Interviewer: The target is a DUF2240 family protein from Methanocella, possibly a single domain of it: MDELKLVIAQAFKARAKAKLTRAELAFALSLDLRWFSPDESKSVIDAGLKTGLLTEEDGRITPAFDYKAIDVPPGFRPGKDLFRKPLLERIEILLVNSGIEAASVRGLIEKKEAELCHLVTPEVAGLVIARERGLDITDLIDEVLGQLKRG

The starting design is a 71-residue minibinder: SDEEIRRAFKRGIKDLIKFFQKIKEKNGGKLSRRVRRFLIYLLLVMYDYMERFFRRRERGRRRGRRRRRRR

The predicted pose of the binder on its target:
């Protein structure tokens, strides 16, 4: 089940209406469910419209699916990675912020992968470079290891 | 010395990589997901430990070389 679809279904169930204004839907996401900041709620709505899970007509937003038929698991909460940039992109940004030229970052990661005999992913190679430069990667280590456990 | 320690660390990394390369060769050019995850864990821990180690030594040198503000 798509997490975005579950989020949308729960918001419409919270309001018990099949049609909501954009403001009403944003409030359901941020205030009723307390899952998102106001800015994140706007991003959820935009993602729903872009993916076709939401349709908008006459200032009202409607799910493109039967939200009443969706079984949202008890205790469901959207993952904190729902709108996070890809892990590799975040690592590349970290390296650029450390003083590495943006045009060179990809090449350095590829070189490090080759040095590690391609036994690791680009994300891991980038973390190794970051650590060699003395950068704090504690949170990113935990995230990489978490992704490997789910894989 | 700090340089000798860094060289030993680099040798340890190289030996670790050789070990897993041999495992990969034995398994038809692949590492299982579990083995790859273990390798990645070890690499990251080793690099993190060495960064902490040198940070602690730098702090010790600063404490022994106390500086006072002058007017």
């Amino acid at each position: 089940m798509d997490e975005l679809k579950l989020v949308i279904a729960q918001a419409f169930k919270a309001r018990a209406k099949a049609k909501l204004t954009r403001a009403e839907l944003a409030f359901a996401l941020s205030l009723d469910l307390r899952w998102f900041s106001p800015d994140e709620s706007k991003s959820v709505i935009d993602a729903g419209l872009k993916t076709g899970l939401l349709t908008e007509e006459d200032g009202r937003i409607t799910p493109a699916f039967d939200y009443k038929a969706i079984d949202v698991p008890p205790g469901f909460r959207p993952g904190k990675d729902l709108f996070r940039k890809p892990l590799l992109e975040r690592i590349e940004i970290l390296l650029v912020n450390s003083g590495i030229e943006a045009a060179s970052v990809r090449g350095l990661i590829e070189k490090k992968e080759a040095e590690l005999c391609h036994l690791v992913t680009p994300e891991v190679a980038g973390l190794v470079i970051a650590r060699e430069r003395g950068l704090d990667i504690t949170d990113l280590i935990d995230e990489v290891l978490g992704q490997l456990k789910r894989g | 010395s700090d340089e000798e320690i860094r060289r030993a660390f680099k040798r340890g990394i190289k030996d670790l990589i050789k070990f897993f390369q041999k495992i990969k060769e034995k398994n038809g050019g692949k590492l299982s997901r579990r083995v790859r995850r273990f390798l990645i864990y070890l690499l990251l821990v080793m690099y993190d430990y060495m960064e902490r180690f040198f940070r602690r030594r730098e702090r010790g040198r600063r404490r022994g070389r106390r500086r006072r503000r002058r007017r």

Where do they meet?

Designer: Mostly along the binder's second helix. Residues numbered above 100 here are the target's, and the rest are the binder's. The site includes the C117 to T121 loop, hydrophobic helix residues such as V124, I141, L145 and L148, and the charged R131. All structures and binding outcomes here are computed, not measured.

Interviewer: What happens with L39->R and D48->V?

Designer: L39 rests on L119, and D48 forms a salt bridge with R131. The pair is predicted to weaken binding, so the start remains the running best. The mutant has no reliable pose, but losing the bridge or putting charge beside a leucine could be responsible.

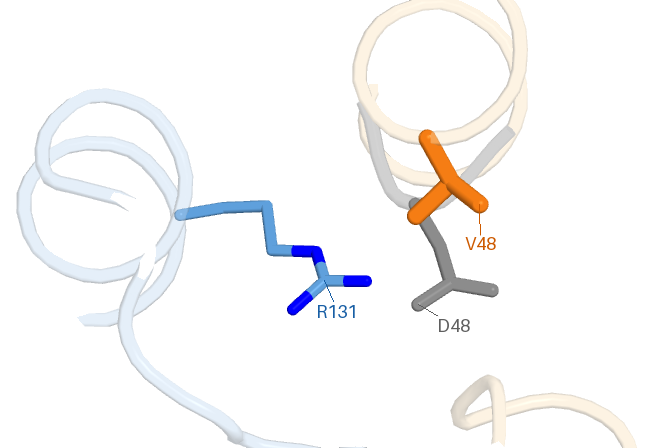
D48->V overlaid on the earlier pose near R131, with the old side chain gray, the new orange and target residues blue. The close-ups each come from a single predicted structure, whose polar contacts are dashed; the text counts only contacts that most of the models share.

Interviewer: And E51->D with R55->S?

Designer: E51 touches R131 and G134, while R55 sits near the like-charged R131. Predicted affinity holds steady, and neither is kept. The pose is too uncertain to explain why.

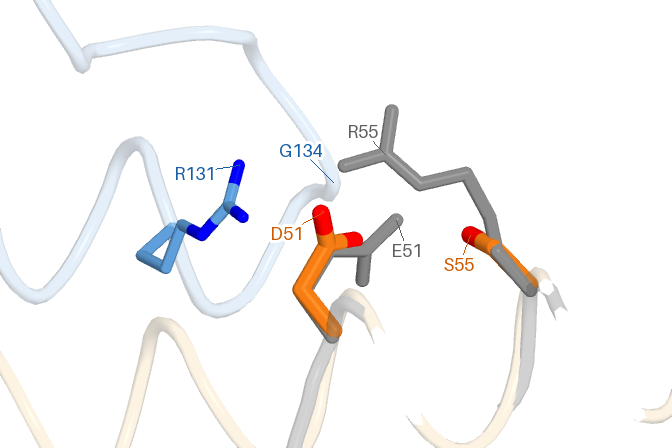
E51->D and R55->S overlaid on the earlier pose near R131 and G134.

Interviewer: What about R37->Y and I40->N?

Designer: R37 lies against L148 and K149, and I40 against V120, V124 and L148. Predicted affinity rises, making this the running best. Both keep those contacts, and N40 adds hydrogen bonds to the L119 and T121 backbone. Those bonds may help, as may removing a positive charge beside K149.

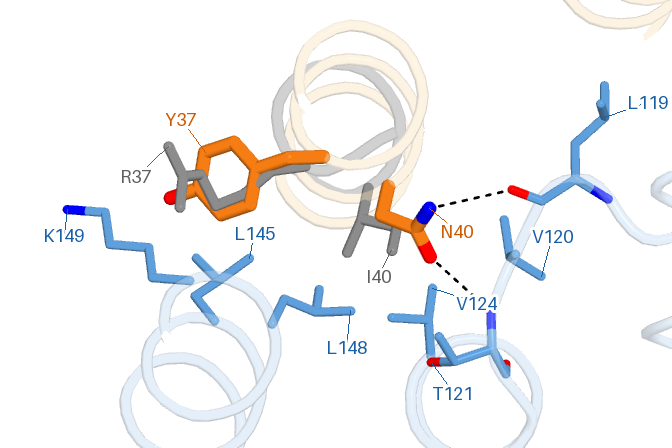
I40->N and R37->Y amid L119, T121, L148 and K149.

Interviewer: Q21->R with R55->K?

Designer: Q21 contacts C117, and R55 now hydrogen-bonds to the G134 backbone. Predicted binding hardly moves, so neither stays. R21 still meets C117, and K55 leaves a positive charge near R131.

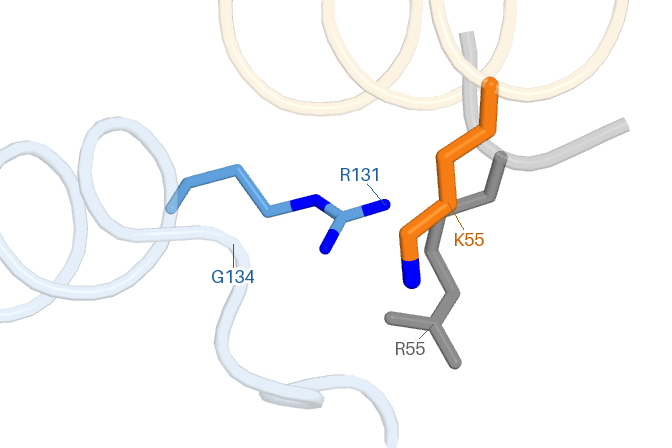
R55->K beside R131 and G134.

Interviewer: How about L31->V and Y37->D?

Designer: L31, in a binder loop, grazes L119; Y37 leans on L148 and K149. Predicted affinity falls, and both are dropped. No dependable pose emerges, though aspartate would probably cover L148 poorly.

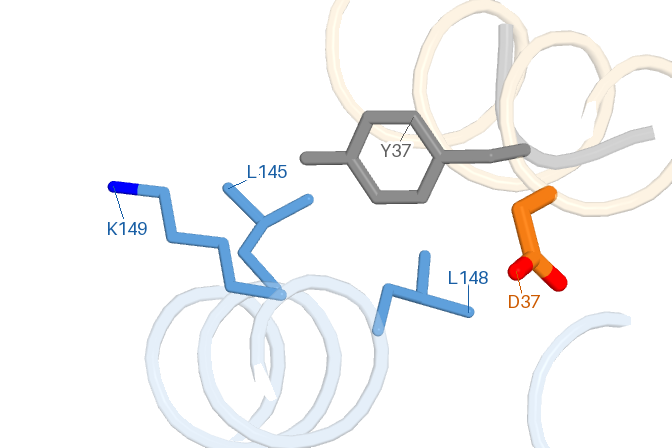
Y37->D near L145, L148 and K149.

Interviewer: What do K24->R and R52->S do?

Designer: K24 only brushes C117, H118 and L119, and R52 sits close to R131. Together they are predicted to strengthen binding, and both join the running best. R24 hydrogen-bonds to the C117 backbone, and S52 to R131. Either bond could contribute, as could reduced repulsion.

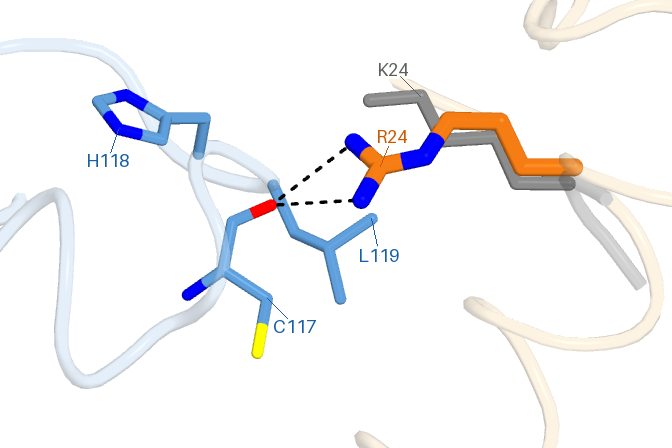
K24->R beside C117, H118 and L119.

Interviewer: K10->D and V45->M?

Designer: Neither old residue has a lasting target contact. Predicted affinity climbs, and both carry forward. D10 makes no steady contact either, but M45 reaches I141, and the binder's L43 now meets V120. Methionine's longer hydrophobic side chain is a plausible cause, though it isn't tested alone.

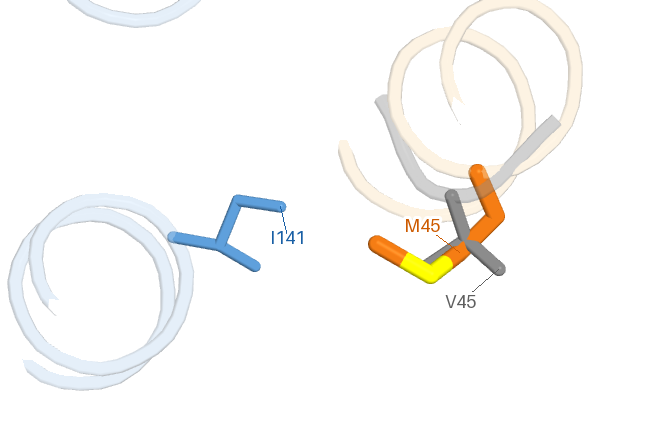
V45->M next to I141.

Interviewer: What comes of I13->V with R55->H?

Designer: I13 skims L116, and R55 is near R131. Predicted affinity is about the same, so the running best stands. V13 still skims L116 and H55 just reaches G134, apparently adding little.

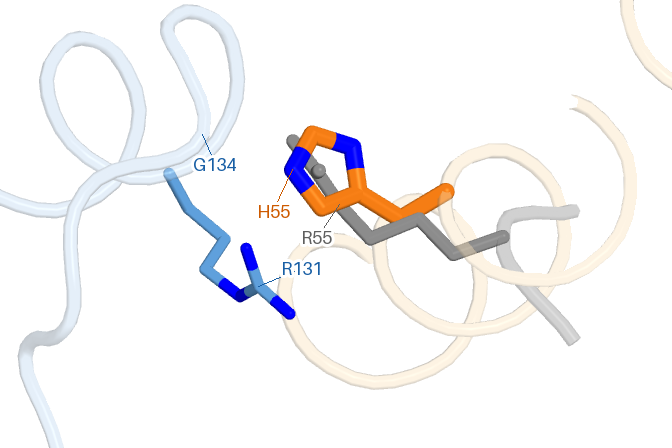
R55->H near R131 and G134.

Interviewer: And R55->E by itself?

Designer: R55 still puts its positive charge beside R131. This replacement is predicted to strengthen binding, and it is kept. E55 forms a salt bridge with R131. Since mutants with serine, lysine or histidine here showed no gain, attraction seems to matter beyond merely removing repulsion.

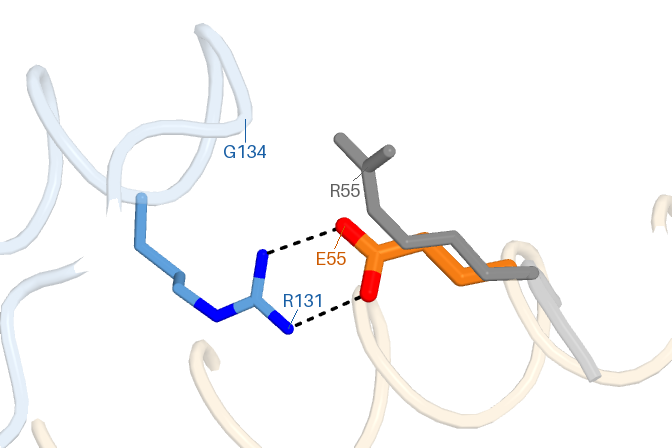
R55->E with R131 and G134.

Interviewer: D48->A with E51->L?

Designer: D48 has its salt bridge to R131, and E51 lies against R131 and E132. The model predicts weaker binding, so both are discarded. A48 scarcely reaches R131 and I141, L51 touches only R131, and L43 loses V120. Despite new contacts from R24 and Y47, stripping two acids from around R131 probably costs too much.

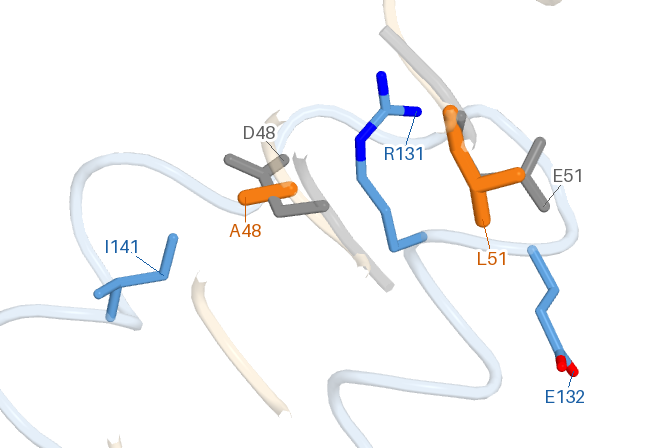
E51->L and D48->A around R131, E132 and I141.

Interviewer: What about F20->Y and E51->D?

Designer: F20 sits on L119, and E51 on R131 and E132. Predicted affinity falls sharply, and the running best is unchanged. Y20 keeps L119, D51 gains a salt bridge to R131 but leaves E132, R24 gains L119, and L43 loses V120. These contacts don't explain so large a drop.

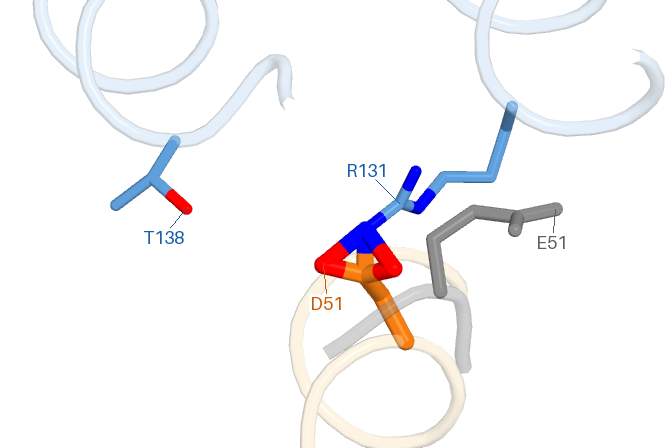
E51->D near R131 and T138, with the old binder overlaid on the new pose.

Interviewer: K30->R together with L39->A?

Designer: K30, in the loop, has no consistent target contact, and L39 by now only grazes L119. Predicted affinity goes up, giving a new running best. R30 likewise has no steady partner, A39 lightly touches L119 and V120, and L43 gains L119. A small side chain may let the target loop settle closer, which would also fit the earlier loss in the mutant carrying bulky R39.

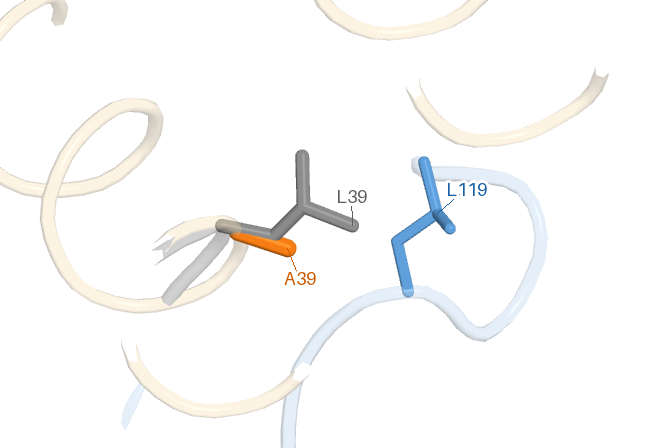
L39->A beside L119.

Interviewer: What does R70->P do?

Designer: R70, in the binder's tail, has no regular partner on the target. Predicted binding is essentially unchanged, and it isn't adopted. Y47 picks up E132, but P70 makes no steady contact, which probably explains the indifference.

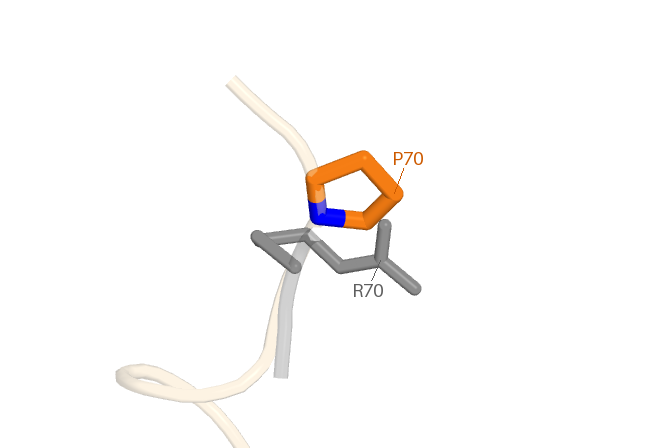
R70->P, with no target residue close enough to draw.

Interviewer: And F20->E with Y37->L?

Designer: F20 contacts L119, and Y37 now spans L145, L148 and K149. The pair is predicted to weaken binding and is set aside. E20 still meets L119, while L37 loses L145. A charge against leucine, or less coverage without the ring, could explain it.

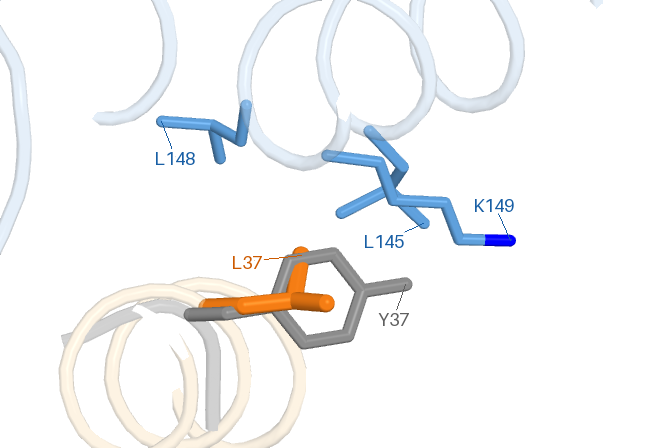
Y37->L by L145, L148 and K149.

Interviewer: Y41->H and E58->R?

Designer: Y41 rests against L145, and E58 has no stable contact. Predicted affinity stays level, so neither is retained. H41 keeps L145 and R58 finds no steady partner, suggesting that either ring serves at 41.

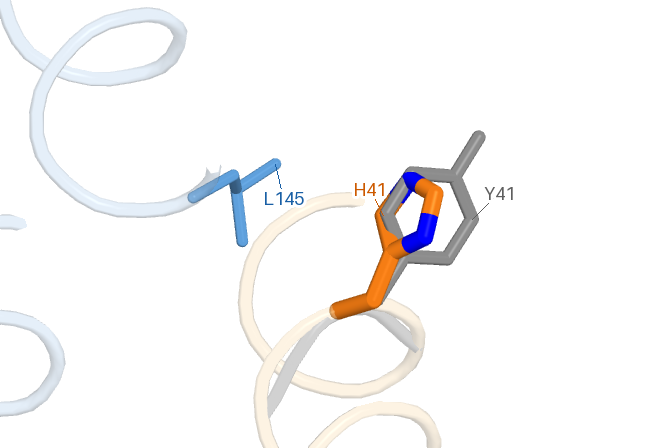
Y41->H against L145.

Interviewer: What about N40->F and L43->F?

Designer: N40 nestles among V120, V124 and L148 and hydrogen-bonds to the T121 backbone; L43 touches L119 and V120. Predicted affinity falls, so neither stays. F40 touches T121 without the bond, and F43 adds L116. R33 and R36 gain L148 and Y47 gains E132, but R33 loses its R150 backbone bond and Y47 loses L116. The two rings may be too bulky, and the lost bonds may also count.

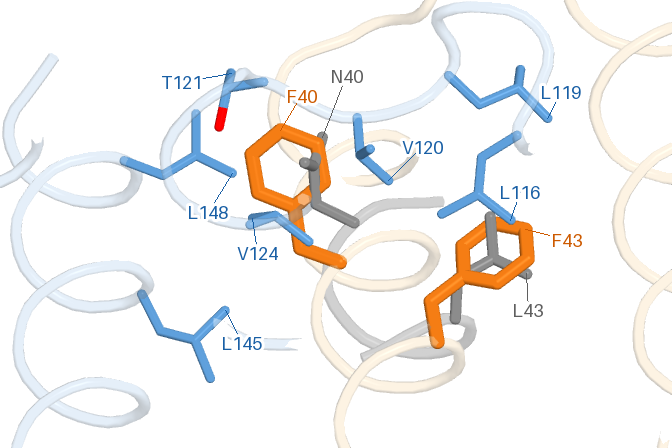
N40->F and L43->F among L116, L119, V120, T121, V124 and L148.

Interviewer: Which design comes out best overall?

Designer: The one carrying K10->D, K24->R, K30->R, R37->Y, L39->A, I40->N, V45->M, R52->S and R55->E. It is predicted to bind far more strongly than the start, with a confidently modelled interface. Its sequence is: SDEEIRRAFDRGIKDLIKFFQKIREKNGGRLSRRVRYFANYLLLMMYDYMESFFERRERGRRRGRRRRRRR

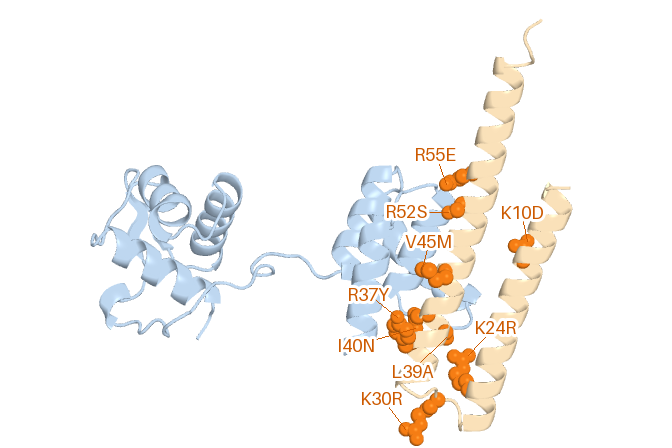
The final complex, with the target pale blue, the binder pale orange and changed side chains as orange spheres.

Interviewer: So what does this target want from a binder?

Designer: The predictions favor a hydrophobic core: I17, F20 and L43 on the target's L119, L44 and M45 on I141, Y47 on L116 and V128, and rings at 37 and 41 against L145. They favor hydrogen bonds to the target's backbone from R24, R33 and N40, and a small residue at 39. Around R131 they favor acids at 48 and 55, with E51 and S52 alongside. They argue against positive charge near R131, removing the acid at 48, charge at 20 or 39, and phenylalanines at 40 and 43 together. Most of this rests on paired replacements; among the gains, only E55 is shown on its own.